# Reading the interface between a nanobody and FliJ

Target, the flagellar protein FliJ: MKTLQSLYKIATKKVEESQEEIAKIVDVMQQMDDRERKLLNQIDYEYGNATSQSDALLYSFAGKFSEKSKDEIEDIKKARVDAKKILAEKREKLRVRFAEQKRYEILIERKRLEFKKSEQKKEQAELDELSSVRHILSEADS

Starting binder, a 112-residue nanobody: EVQLVESGGGLVQAGGSLRLSCVASGITSSLLLMAWYRQPPGNERDWVATIRFGRITYADSVKGRFTVSRDNAKNTLYLQMNSLEPEDTATYYCWDQLRDIWGQGTLVTVSS

Co-folded model of the target and the binder:
């Protein structure tokens, strides 16, 4: 029982570690999405600003900002592909670790039920013995 | 396979400068989430600087003296170290946060 409990605790720690790894990658991927959105919004803002002021220098700035921003967005897209591959690998690792944790959980429950049956068998034997004693004592009073 | 290789370490006198390089191989994306760490002799690894989506942050102990830059065409991260002090003596490591991988390190020794 204690050996199985120790193995279960180790397996649980491994599951938790994998969950943390996944959470970190998901957070990074959210940051990629947020950064991409901010860049796209800023491009629209810069062109809008240049148009509203009819300013050639602002158009030139907006064009340069757009080209630089599109390069960064392309880098983010490539990094997102890598992140998705890493996430898939980490999810498979979690599945394997979760299966192992479940195996220990099942073994622990099986041993608990075996112990419970053993205790019930002892209790019934004690009750049967007490009934036999009372019957004998009752007849002796007759 | 993704690997990080640091180089550029060596012996330098106090007040001197060095530029470290971290070359990333097997990466299909830019170096968007990277950091520099250092491990002084007999001590734990200390954070030096982080790059996160174009933003660079520095530990207080190196602000104004160290500068991080990158060359995406070469998949290389740089650490320019100026005004070096003996306390900067350490093995310097780069770290890729997305892949959770470390380089092998490059030793920097700053003599008095």
């Amino acid at each position: 029982m204690k050996t199985l409990q120790s193995l279960y605790k180790i397996a649980t720690k491994k599951v938790e570690e994998s969950q943390e790894e996944i959470a970190k990658i998901v957070d990074v991927m959210q940051q990629m999405d947020d950064r991409e959105r901010k860049l796209l919004n800023q491009i629209d803002y810069e062109y809008g600003n240049a148009t509203s002021q009819s300013d050639a220098l602002l158009y030139s700035f907006a064009g340069k900002f757009s080209e630089k921003s599109k390069d960064e967005i392309e880098d983010i897209k490539k990094a997102r592909v890598d992140a998705k591959k890493i996430l898939a690998e980490k999810r498979e690792k979690l599945r394997v670790r979760f299966a192992e944790q479940k195996r220990y959980e099942i073994l622990i429950e099986r041993k608990r039920l075996e112990f419970k049956k053993s205790e019930q068998k002892k209790e019934q034997a004690e009750l049967d013995e007490l009934s036999s004693v009372r019957h004998i004592l009752s007849e002796a009073d007759s | 396979e993704v690997q990080l290789v640091e180089s550029g370490g060596g012996l330098v006198q106090a007040g001197g400068s060095l530029r470290l390089s971290c070359v990333a191989s097997g990466i299909t994306s830019s170096l968007l989430l990277m950091a520099w760490y250092r491990q002084p002799p007999g001590n734990e690894r200390d954070w030096v600087a982080t790059i996160r989506f174009g933003r660079i942050t520095y530990a207080d102990s190196v602000k104004g003296r160290f500068t991080v830059s990158r060359d995406n065409a070469k998949n290389t991260l740089y650490l320019q170290m100026n005004s070096l002090e003996p306390e900067d003596t350490a093995t310097y490591y780069c770290w890729d946060q997305l892949r959770d991988i470390w380089g092998q390190g490059t030793l920097v020794t700053v003599s008095s």

The site is a helical surface where the target's hydrophobic V28, M32, I76, A79, A83 and I86 lie among polar Q31 and charged R35, D75, K78 and D82. All three binding loops of the nanobody, CDR1 to CDR3, touch it. Numbering is sequential along each chain and follows no antibody scheme.

Every structure and outcome here is computed, and none has been confirmed by experiment. Each variant is made from, and compared with, the parent sequence, meaning the best design so far. Mutations always refer to the binder.

## 1. T28I and R99K

In the binder, T28 (CDR1) hydrogen-bonds to target D82, and R99 (CDR3) forms a salt bridge with the same residue. The variant is predicted to bind less tightly than the parent sequence.

K99 keeps the salt bridge, but I28 only grazes D82, and binder S29 and S30 lose contacts. Removing the threonine hydroxyl may unsettle CDR1, although either mutation could be responsible.

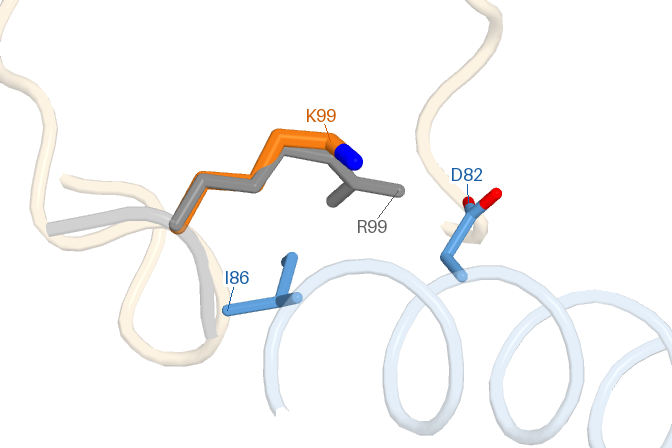
R99K beside target D82 and I86, with the old side chain gray, the new one orange and target residues blue. In every panel, a dashed line is a polar contact in that particular model; the discussion ignores those that don't recur across predictions.

## 2. L33F and R99L

L33 (CDR1) rests against target V28, while R99 pairs with target D82. With both mutations in place, predicted binding is weaker.

The variant has no reliable modelled placement, so contacts cannot explain the loss. Chemically, leucine offers D82 no polar partner.

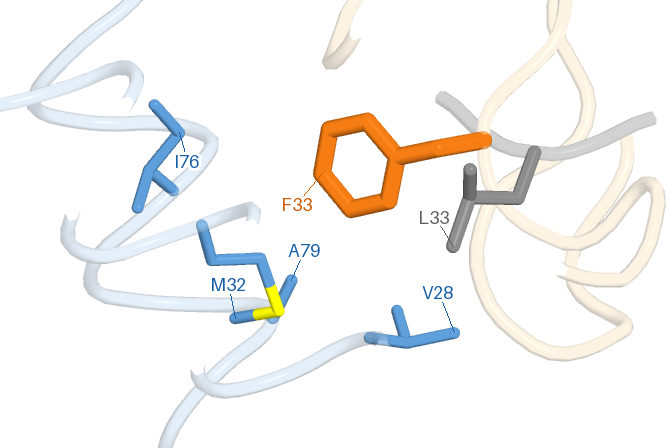
L33F with target V28, M32, I76 and A79.

## 3. S30K and L33Y

S30 (CDR1) touches and hydrogen-bonds to target D75, and L33 meets target V28. So mutated, the binder is expected to bind less readily.

K30 forms a salt bridge with D75, and Y33 keeps V28 while hydrogen-bonding to target Q31. However, binder L32 leaves target I76, and binder R55 approaches the similarly charged target R35. These costs may outweigh the new polar contacts.

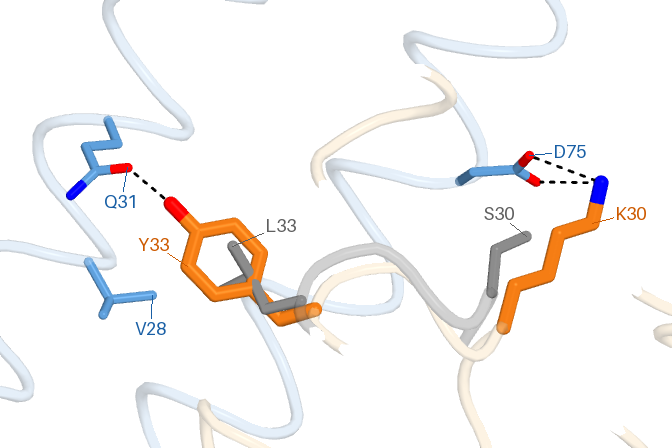
S30K and L33Y with target V28, Q31 and D75.

## 4. L33G and R52L

L33 contacts target V28, and R52 (CDR2) hydrogen-bonds to target Q31. Relative to the parent sequence, predicted affinity decreases.

G33 makes no stable contact and L52 hardly reaches Q31. Binder T28 also loses its bond to target D82, though R99 gains target I86. Glycine probably leaves V28 poorly covered.

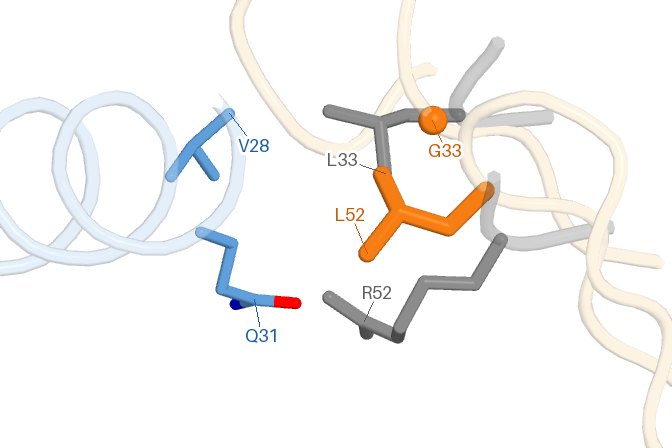
R52L and L33G with target V28 and Q31.

## 5. L33W and R99D

These mutations replace the leucine against target V28 and the arginine paired with target D82. Their computed effect on binding is strongly negative.

No dependable pose emerges. Aspartate may repel D82, and tryptophan may be too large for the space beside V28.

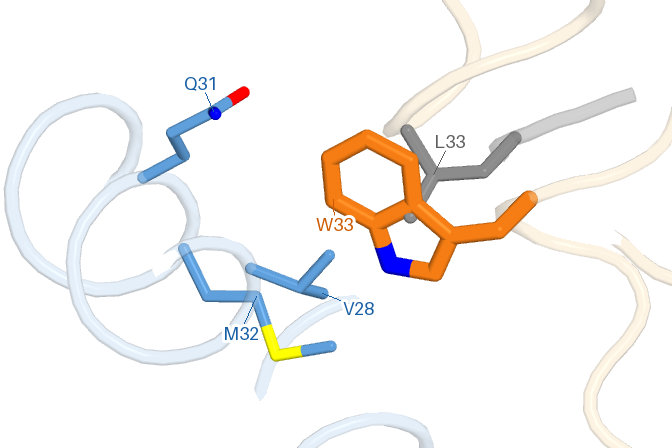
L33W with target V28, Q31 and M32.

## 6. S30Y and R52F

S30 hydrogen-bonds to target D75, and R52 to target Q31. The variant roughly ties on predicted affinity, and the parent sequence is kept.

Y30 only brushes target D75 and K78, but F52 lies against target Q31 and R35, and binder F53 gains target E72, D75 and A79. Binder T28, S29 and L32 lose contacts, so gains in CDR2 appear to offset losses in CDR1.

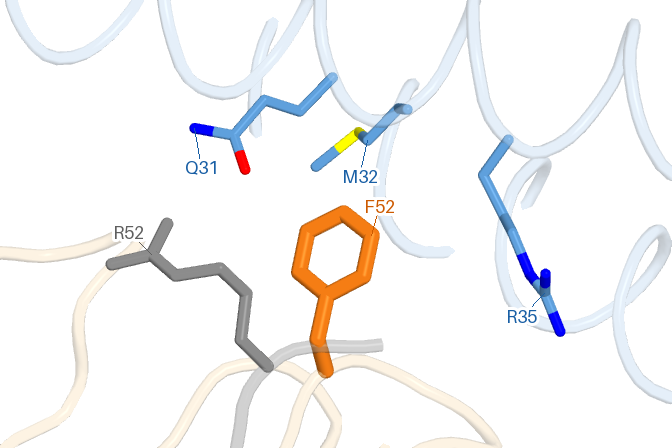
R52F with target Q31, M32 and R35.

## 7. F53Y and L98F

F53 (CDR2) nestles against target Q31, M32 and R35, and L98 (CDR3) against target A83 and I86. This variant is predicted to bind far less tightly.

Its placement is too uncertain to interpret. The added hydroxyl at 53 may be costly to bury, but its effect cannot be separated from that of the larger residue at 98.

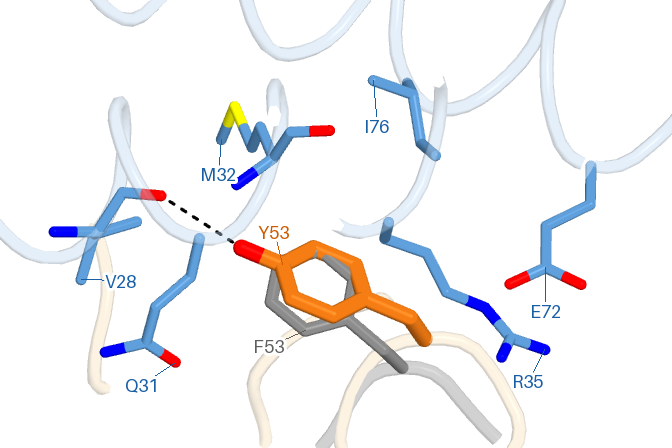
F53Y among target residues including Q31, M32 and R35.

## 8. F53L and L98Y

The mutations again replace the ring beside target M32 and the leucine on target A83 and I86. With them in place, modelled binding is much weaker.

There is no trustworthy pose to inspect. Leucine may fill the ring's space poorly, while tyrosine may crowd a hydrophobic patch.

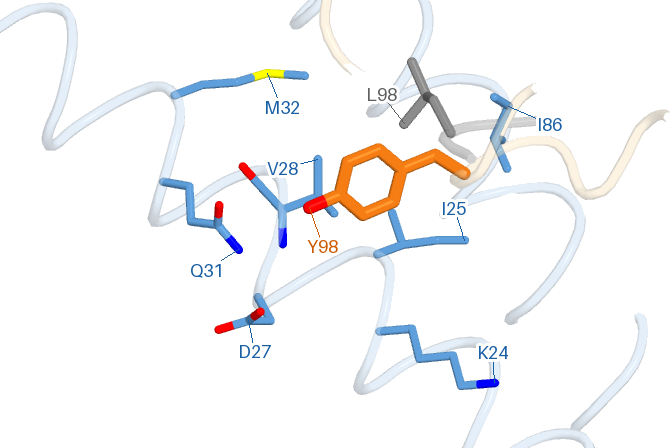
L98Y laid onto the parent pose, near target V28, Q31, M32 and I86.

## 9. F53E and R99S

F53 covers target Q31, M32 and R35, and R99 reaches target D82. The mutated binder is expected to bind far less readily.

Its contacts are unresolved. Glutamate could in principle pair with R35, but probably suits the nonpolar M32 poorly, and serine may be too short to reach D82.

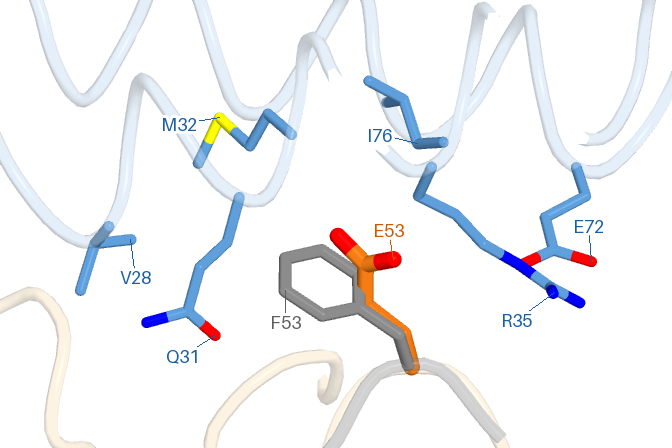
F53E laid onto the parent pose, near target Q31, M32, R35 and E72.

## 10. T28W and R99K

T28 and R99 both make polar contacts with target D82. Following these mutations, predicted affinity falls.

W28 scarcely meets D82, and K99 lies on target I86 without the salt bridge. Binder S29 loses target A79, and S30 its bond to target D75. This echoes variant 1, but both contain R99K, so position 28 cannot be singled out.

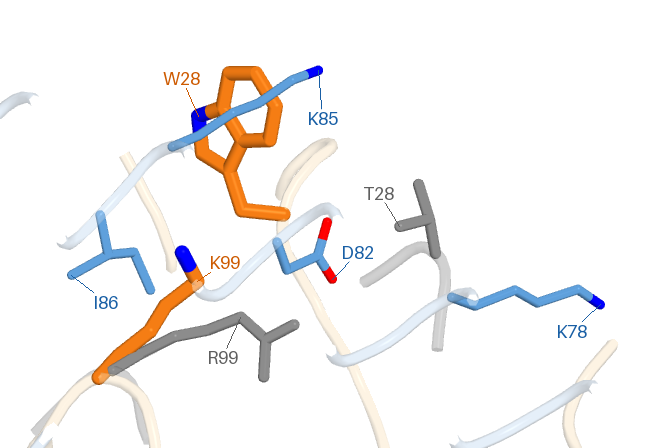
R99K and T28W with target K78, D82, K85 and I86.

## 11. L32I and L98F

L32 (CDR1) sits against target D75 and I76, and L98 against target A83 and I86. The predicted effect on binding is negative.

F98 adds target V28, M32 and D82 to its contacts, while I32 trades its partners for target A79. Binder R55 again nears target R35. The broader contact at 98 may come at the price of a poorer fit elsewhere.

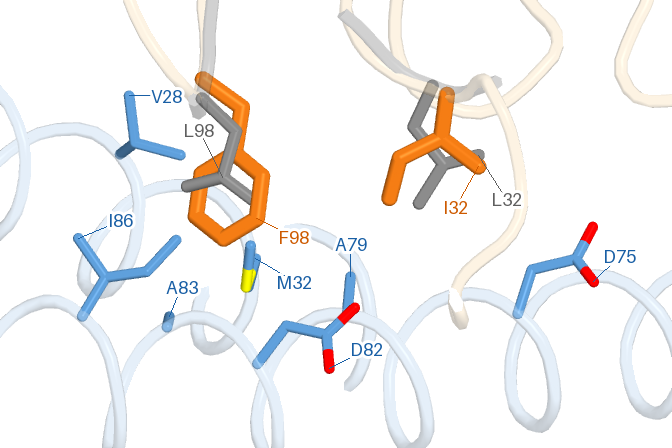
L98F and L32I with target V28, M32, D75, A79, D82, A83 and I86.

## 12. S29Q and L33I

S29 (CDR1) touches target K78 and A79 and hydrogen-bonds to target D82, while L33 meets target V28. Against the parent sequence, the variant loses on predicted affinity.

Q29 engages only D82, binder T28 loses its bond there, and I33 just skims V28. Isoleucine branches closer to the backbone than leucine, so shape may matter even when size is unchanged.

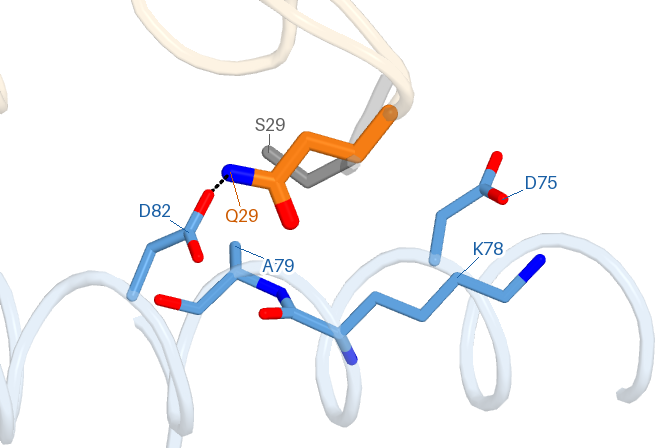
S29Q with target D75, K78, A79 and D82.

## 13. R52Y and R99D

R52 bonds to target Q31, and R99 pairs with target D82. The variant is predicted to bind much less tightly.

No clear pose is available. Variant 5 shares both R99D and a large loss, which is consistent with repulsion from D82.

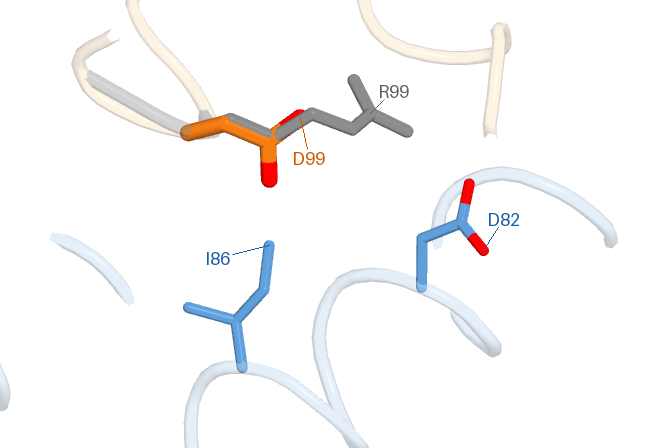
R99D laid onto the parent pose, beside target D82 and I86.

## 14. R52K and R99Y

The parent sequence is still the starting design, with R52 bonded to target Q31 and R99 to target D82. With these mutations in place, predicted binding is stronger, and both are carried forward.

K52 keeps the Q31 bond. Y99 hydrogen-bonds to D82 and lies against both it and target I86. Binder Q97 gains target V28, and L98 gains target V28 and A79, although S29 loses its D82 bond. Position 99 therefore seems not to need a positive charge. Tyrosine plausibly seats CDR3 better by combining a hydroxyl with a broad ring, though R52K may contribute.

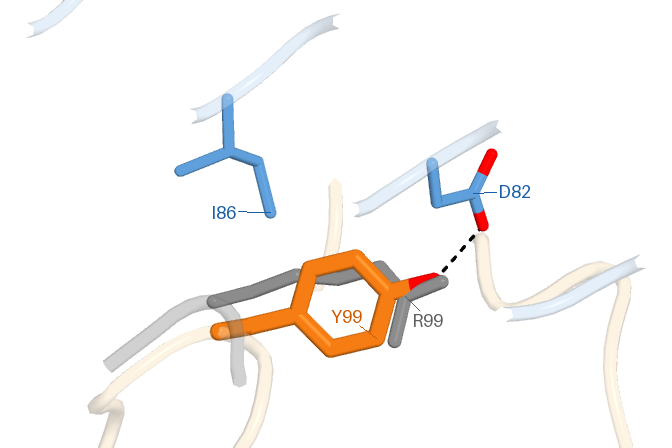
R99Y with target D82 and I86.

## 15. G54S and R55S

In the new parent sequence, neither G54 nor R55 (both CDR2) contacts the target consistently. The mutated binder is expected to bind more readily, and both mutations are kept.

S54 hydrogen-bonds to target R35, S55 makes no stable contact, and binder K52 loses its bond to target Q31. The gain may come from the new bond, from removing a positive charge that approaches R35 in variants 3 and 11, or from both.

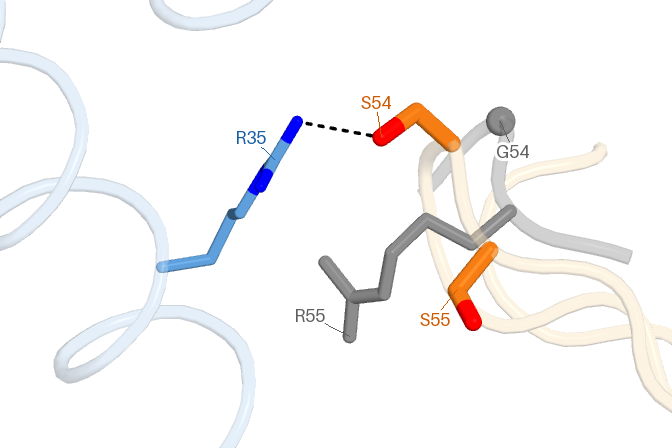
G54S and R55S with target R35.

## What this target wants from a binder

The best design overall is variant 15, which carries R52K, G54S, R55S and R99Y. Its interface is confidently modelled, and its predicted binding is far better than that of the starting design.

Final sequence: EVQLVESGGGLVQAGGSLRLSCVASGITSSLLLMAWYRQPPGNERDWVATIKFSSITYADSVKGRFTVSRDNAKNTLYLQMNSLEPEDTATYYCWDQLYDIWGQGTLVTVSS

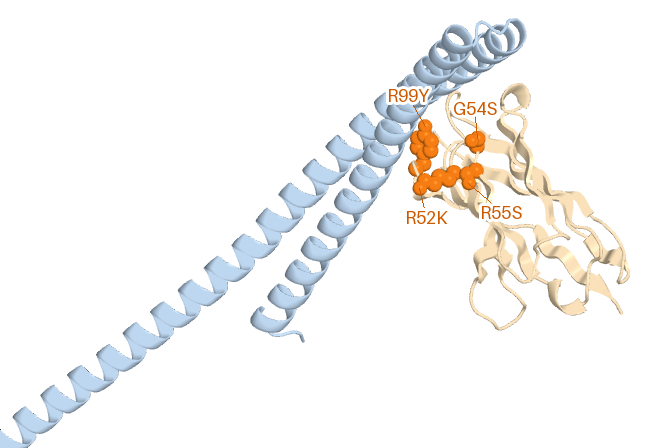
The final complex, with the target pale blue, the binder pale orange and side chains that differ from the start as orange spheres.

The predictions favor a hydrophobic core with hydrogen bonds alongside. Binder L32 covers target D75 and I76, and binder F53 covers target Q31, M32, R35 and I76. Binder L98 spans target V28, A79, A83 and I86, with binder Q97 also meeting V28. At binder position 99 they favor a ring that can hydrogen-bond to target D82 while resting on I86, and near target R35 they favor small, neutral, polar residues at binder positions 54 and 55.

They disfavor an acidic residue at 99, replacement of F53, larger rings at 98 and, more tentatively, positive charge near target R35. Every variant that alters binder T28 or L33 also fares worse. Because all the mutations come in pairs, each of these single-position preferences remains an inference.